# Designing a nanobody for the copper chaperone PCu(A)C

The target, PCu(A)C from Thermodesulfobacteriota: MKKTILPLILFFALARFSYAEDSIVISDAWVREVPPGTSVSAVYMTIENKGKYDDKLISMSSDVAESTELHMSKVDENGVATMEMIKILDLPRGEAVEFKPGGMHIMLIGLKESLVGKDSVKLNLKFEKSEVVEVKAPVKSTKNSGSGHHH

The starting nanobody, numbered sequentially along the chain: QVQLVESGGGLVQPGGSLRLSCAASGFTFSDYSMGWFRQDPGKEREFVAALIWVDDFPAYADSVKGRFTISRDNAKNTLYLQMNNPKPEDTAVYYCARLPRYSWDTRPSGIDYWGQGTQVTVSS

Here is the predicted structure of the unmutated complex.
Amino acid sequence: MKKTILPLILFFALARFSYAEDSIVISDAWVREVPPGTSVSAVYMTIENKGKYDDKLISMSSDVAESTELHMSKVDENGVATMEMIKILDLPRGEAVEFKPGGMHIMLIGLKESLVGKDSVKLNLKFEKSEVVEVKAPVKSTKNSGSGHHH
Amino acid sequence: QVQLVESGGGLVQPGGSLRLSCAASGFTFSDYSMGWFRQDPGKEREFVAALIWVDDFPAYADSVKGRFTISRDNAKNTLYLQMNNPKPEDTAVYYCARLPRYSWDTRPSGIDYWGQGTQVTVSS
Repeated sequence: MKKTILPLILFFALARFSYAEDSIVISDAWVREVPPGTSVSAVYMTIENKGKYDDKLISMSSDVAESTELHMSKVDENGVATMEMIKILDLPRGEAVEFKPGGMHIMLIGLKESLVGKDSVKLNLKFEKSEVVEVKAPVKSTKNSGSGHHH
Repeated sequence: QVQLVESGGGLVQPGGSLRLSCAASGFTFSDYSMGWFRQDPGKEREFVAALIWVDDFPAYADSVKGRFTISRDNAKNTLYLQMNNPKPEDTAVYYCARLPRYSWDTRPSGIDYWGQGTQVTVSS
């Protein structure tokens, strides 16, 4: 009865390797260009959890900034604006979360270099379950995206 | 020293236009959210418009949406309020305001510095 016992363990290990590759998709990433001497900027993107399990965004980093923070802006019916720092963002399975001006955004705080004329900024996004995602975000202006094309 | 100096106030006809300016000095202008508030005699200052933090996302009080436009020129350290189609109820002293660094709280109690104010009078 010695030879029929062990094949299940090997089969189980191979299954776990497949789940790491399909979870998080980043699209439409960009970083706001800011004037020289400005110490902060913002990053926008769409994060979609295409995996089978709920996940969380737990931290962000970029070499161009001293620190990063996720914030959500709210504006009430009287136009009063408030903002909260989000330490951990829930990413329910099958859902997308959009970062946009006036909503959620990643702050780049303490910029170490000018973003003027820079093509892109790299960010690392760390999740509870998924592997780290490196995002290459183009630098662009929020001023009327239709009128800034001819330079 | 932080200074905020409003200008461009005055008398305007209903349906006309007026542009307010706020010259800022003593700080890195582009690092701050900036706003416009207004006050009738004997009342509290009320929110009009703000450019919220670094992306200059505009927020407006409902009473001015579609008529007023807030903007700034970071090269000139100047905040603007374009007042189109003003109404008699827009008559007030208008104040330029700076929020605390990286803040976006537009409640009057959250304001860091106030300008001196400029009078806008919309004739009947």

All structures and binding outcomes here are computed predictions, untested by experiment.

## The CDR1 and CDR2 face

Q: What do T28K in CDR1 and I52R in CDR2 do to the starting design?

A: The pair is a predicted loss. T28 only grazes target G37 and I52 has no consistent partner, yet the candidate cannot be docked reliably. The lost contacts explain little; the long, positive replacements may be hard to accommodate.

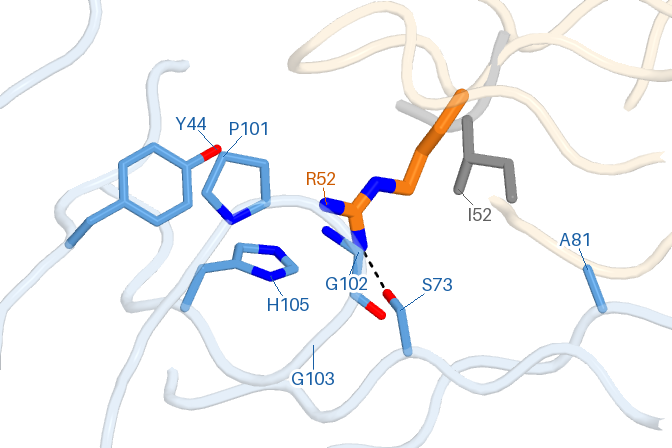
I52R near target S73, P101 and H105, with the old side chain gray, the new one orange and target residues blue. These views use one predicted model apiece and draw its polar contacts as dashes; the text counts only contacts that most of the models share.

Q: How does D55T in CDR2 fare?

A: It ranks lower. D55 lies against target R32 and P101 and hydrogen-bonds to Y44 and, through backbone, to R32. With threonine, the binding mode becomes uncertain, suggesting that aspartate's charge or shape matters here.

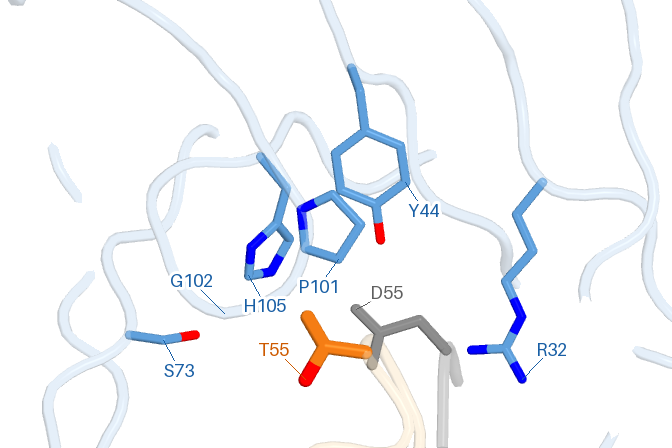
D55T beside target R32, Y44 and P101.

Q: What about F57H in CDR2 with T106I in CDR3?

A: The calculation disfavors them. F57 rests on target G102, while T106 hydrogen-bonds to the backbone of target A81. Histidine offers a smaller, more polar ring, and isoleucine has no hydroxyl. Either could explain why no convincing complex emerges.

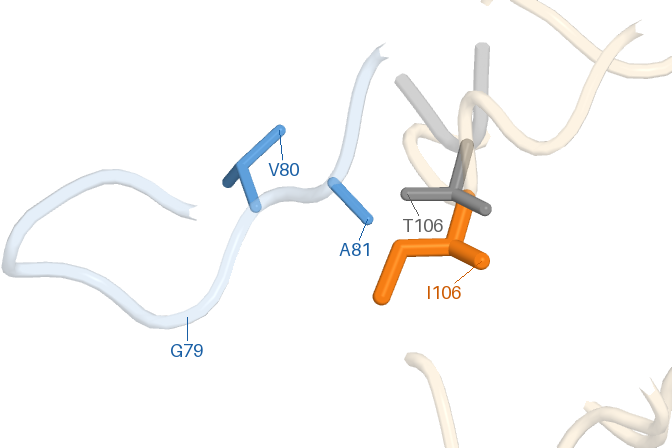
T106I next to target G79, V80 and A81.

Q: What happens with D31K in CDR1 and W53R in CDR2?

A: This is a poorer predicted binder. D31 hydrogen-bonds to target S39, and W53 covers target A42, M83, H105 and M107. The candidate swaps a hydrogen-bond acceptor for a donor and brings charge to a largely nonpolar patch, both plausible causes of its unsettled placement.

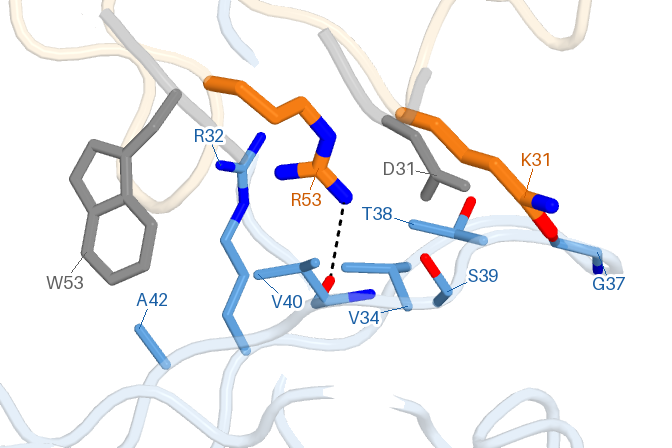
W53R and D31K with target R32, S39, V40 and A42.

Q: How do D31S in CDR1 and D55E in CDR2 compare?

A: They rank below the starting design. Serine shortens the side chain facing target S39, and glutamate lengthens the one near target R32 and Y44. Both stay polar, but the model finds no dependable arrangement, so exact reach may matter at one or both sites.

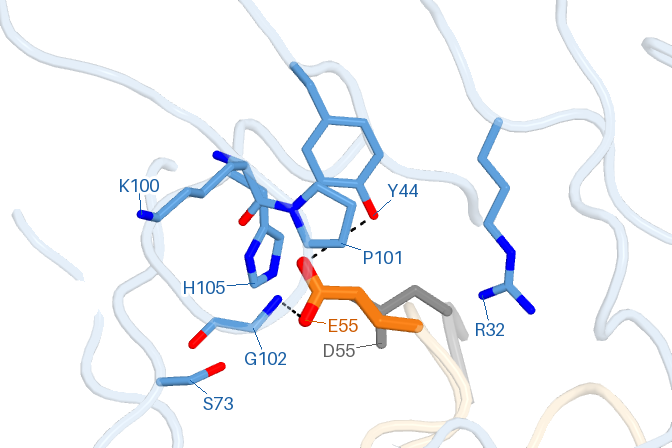
D55E near target R32, Y44 and P101.

Q: What does A59M in CDR2 do?

A: It brings a predicted loss. A59 has no lasting contact with the target, but methionine leaves the complex poorly defined. Contacts give no explanation, though there may be little room for a longer side chain.

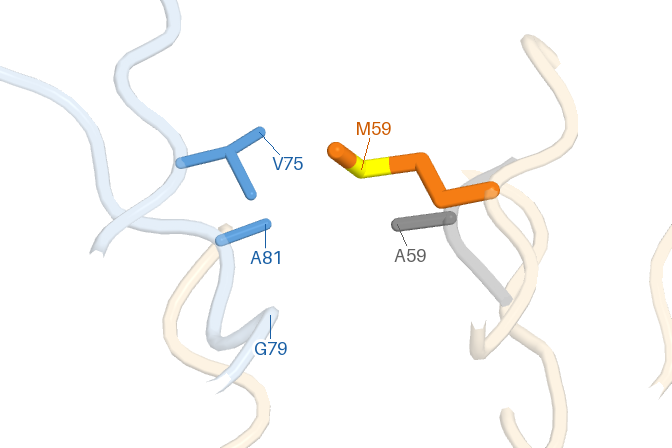
A59M with target V75, G79 and A81.

## CDR3 and the surface around target M83

Q: What follows from W53V in CDR2 and W104L in CDR3?

A: A large predicted gain, and this becomes the working design. V53 merely brushes target V40, M83 and M107, giving up tryptophan's broad coverage. L104 keeps W104's packing against target T82 and M83, adds A81, and forms a backbone-to-backbone hydrogen bond with M83.

Binder S30 and T106 also gain packing, on target T38 and A81 respectively. Smaller hydrophobic side chains may let the loops settle closer, though neither mutation can be credited alone.

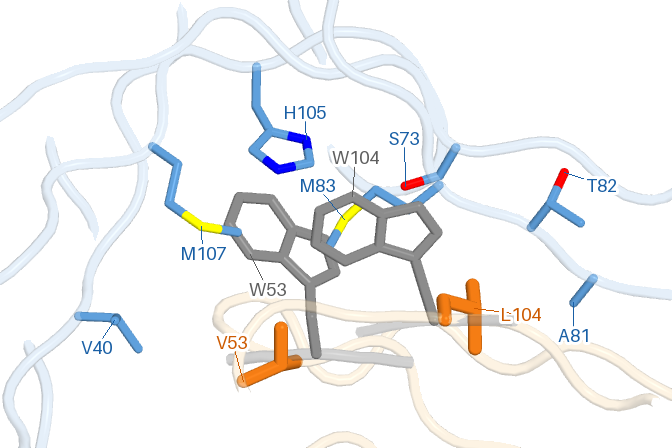
W104L and W53V with target V40, A81, T82, M83 and M107.

Q: And L99V with S103K, both in CDR3?

A: The calculation favors them, and both join the working design. Position 99 stays clear of the target, and 103 only skims target M83 before and after. Binder V53 gains a backbone hydrogen bond to target R32, while R101 loses its bond to target S39 and T106 its packing on target A81. The benefit may be indirect, through loop shape.

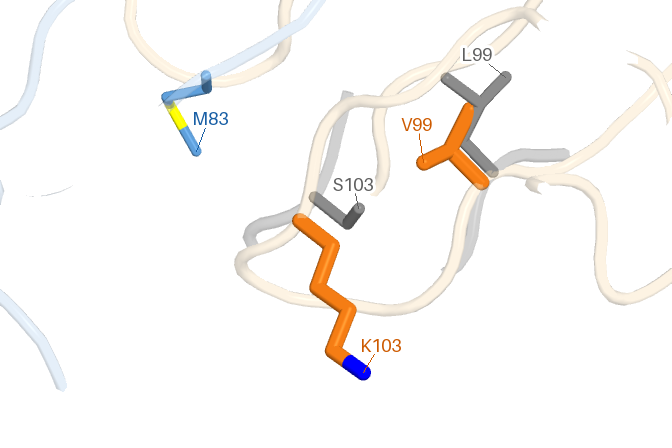
S103K and L99V with target M83.

Q: Where do D31L in CDR1 and R101S in CDR3 land?

A: Far below the working design in the ranking, with no trustworthy binding geometry. R101 by now has only a faint contact with target S39, whereas D31 hydrogen-bonds to that residue. Leucine's side chain cannot do so, making D31L the likelier, though unproven, cause.

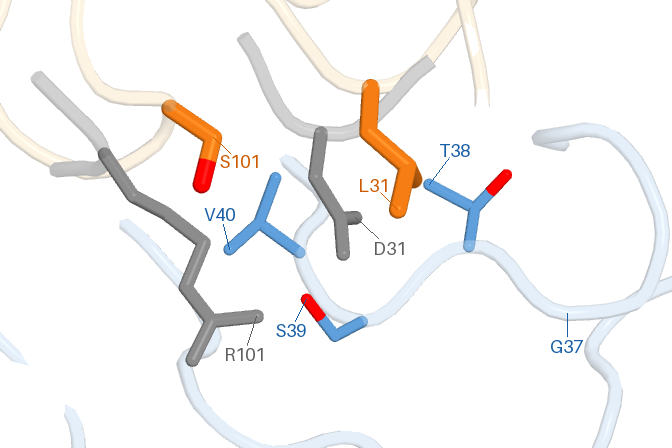
D31L and R101S by target T38, S39 and V40.

Q: What comes of L104V and R107Y in CDR3?

A: A large predicted loss. L104 lies along target A81, T82 and M83, and R107 leans on target V80. Valine may fall short of that strand, or tyrosine's rigid ring may fit poorly; the predicted complex is too uncertain to tell.

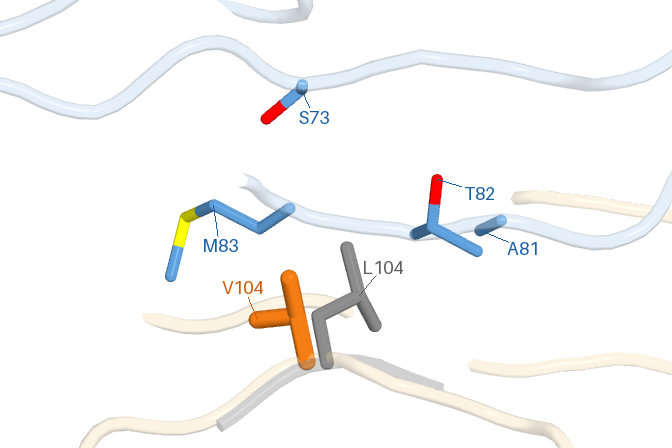
L104V facing target A81, T82 and M83.

Q: How does D31S in CDR1 go with L104W in CDR3?

A: It is a much poorer predicted binder, without a clear placement. Serine again replaces the aspartate bonded to target S39, and the returning tryptophan may disturb leucine's backbone pairing with target M83. The starting design accommodates W104, which casts some suspicion on D31S.

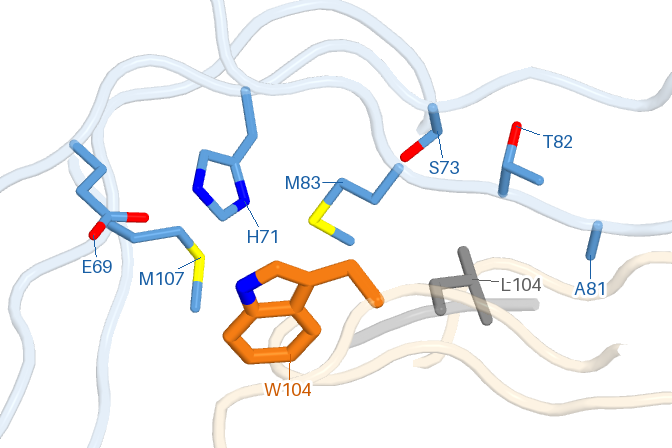
L104W among target A81, T82, M83 and M107.

Q: What about V53I in CDR2 and L104D in CDR3?

A: They are strongly disfavored by the calculation. I53 lightly touches target V40 and M107 but lacks V53's backbone bond to target R32. D104 keeps the backbone bond and packing with target M83, yet loses A81 and T82, and binder R107 leaves target V80. A charged group probably suits this strand less well than leucine, although I53 may share the blame.

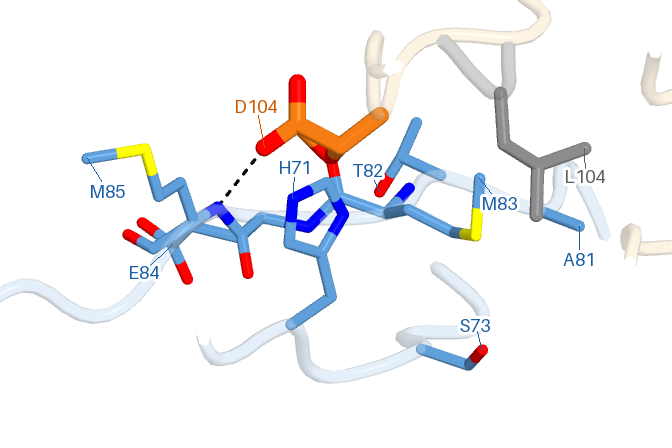
L104D beside target A81, T82, M83 and E84.

## CDR2 near target R32 and S73

Q: What is the effect of D56S in CDR2 with R101Q in CDR3?

A: The candidate ranks lower. S56 hydrogen-bonds to target R32, which D56 only grazes, and position 101 remains marginal at target S39. Binder T106 regains packing on target A81, but V53 loses its backbone bond to R32. That loss, or removing a negative charge near the arginine, may outweigh the new contacts.

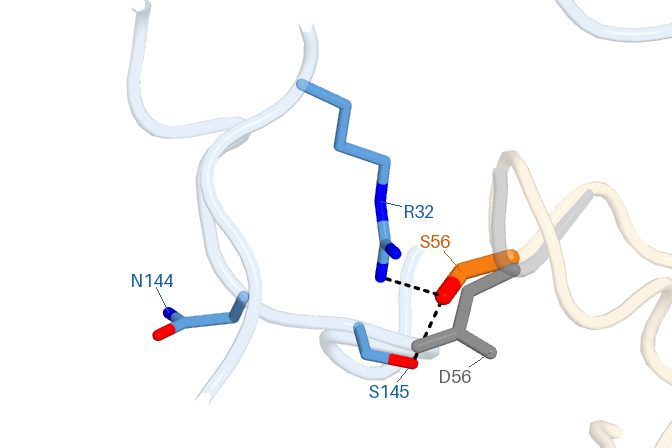
D56S near target R32.

Q: How does I52N in CDR2 fare?

A: It is a much better predicted binder and becomes the working design. Isoleucine hardly reaches target S73, while asparagine hydrogen-bonds to it. Binder V54 gains packing on target M83, and T106 on target A81. A compact amide appears to suit the serine's hydroxyl and may help seat the loop.

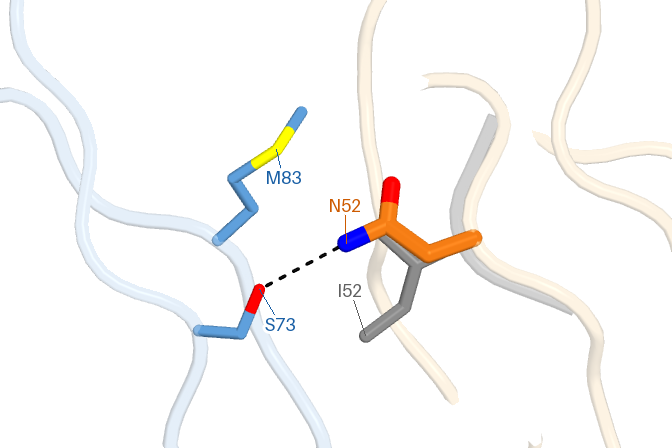
I52N with target S73 and M83.

Q: What does D55I in CDR2 do?

A: The result is a large predicted loss. In the working design, D55 sits against target P101 and hydrogen-bonds to the backbone of target G102. I55 trades that bond for packing across target A42, Y44, P101 and H105, and binder F57 picks up target S73.

However, binder V53 loses its backbone bond to target R32, and V54 loses target M83 and H105. The added hydrophobic contact seems to come at the expense of its neighbors' fit.

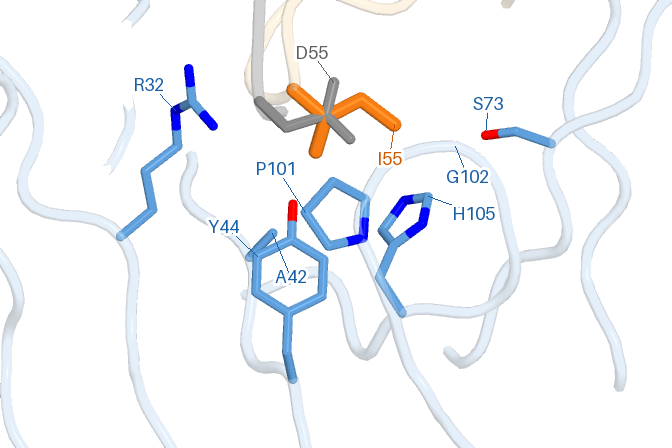
D55I among target A42, Y44, P101, G102 and H105.

## What this target wants from a binder

The best design carries I52N, W53V, L99V, S103K and W104L. It ranks far above the start and has a confidently predicted interface: QVQLVESGGGLVQPGGSLRLSCAASGFTFSDYSMGWFRQDPGKEREFVAALNVVDDFPAYADSVKGRFTISRDNAKNTLYLQMNNPKPEDTAVYYCARVPRYKLDTRPSGIDYWGQGTQVTVSS

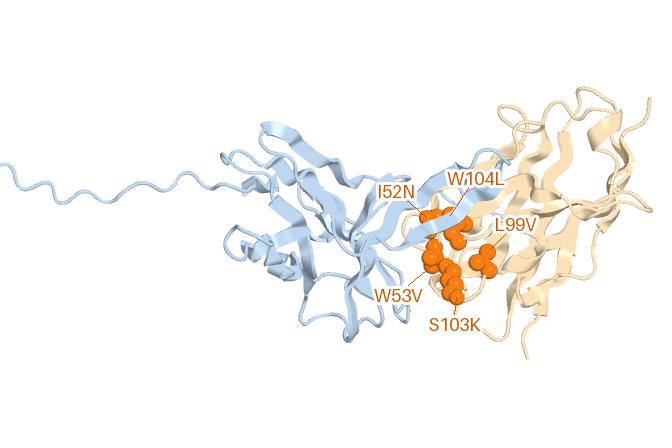
The final complex, with the target pale blue, the binder pale orange and side chains that differ from the start as orange spheres.

In CDR2, the predictions favor a compact polar N52 bonding to target S73, then small hydrophobic V53 and V54, both making backbone hydrogen bonds to target R32. V54 also covers target M83, H105 and M107. Aspartate is preferred at 55, beside target P101 and G102, and D56 forms a salt bridge with target R32.

In CDR3, they favor a medium-sized hydrophobic L104 and a hydroxyl-bearing T106, pairing with the target backbone at M83 and A81. R107 rests on target V80, and aromatic Y102 packs against target V40, M107 and I109. In CDR1, short polar S30 and D31 bond to target T38 and S39. Much of this evidence comes from paired mutations, and S30, V54 and Y102 are never varied.

The calculations argue against replacing D55, even with a residue that packs more widely, and against methionine at 59. Less certainly, they disfavor replacing D31 or L104, or putting arginine at 52 or 53.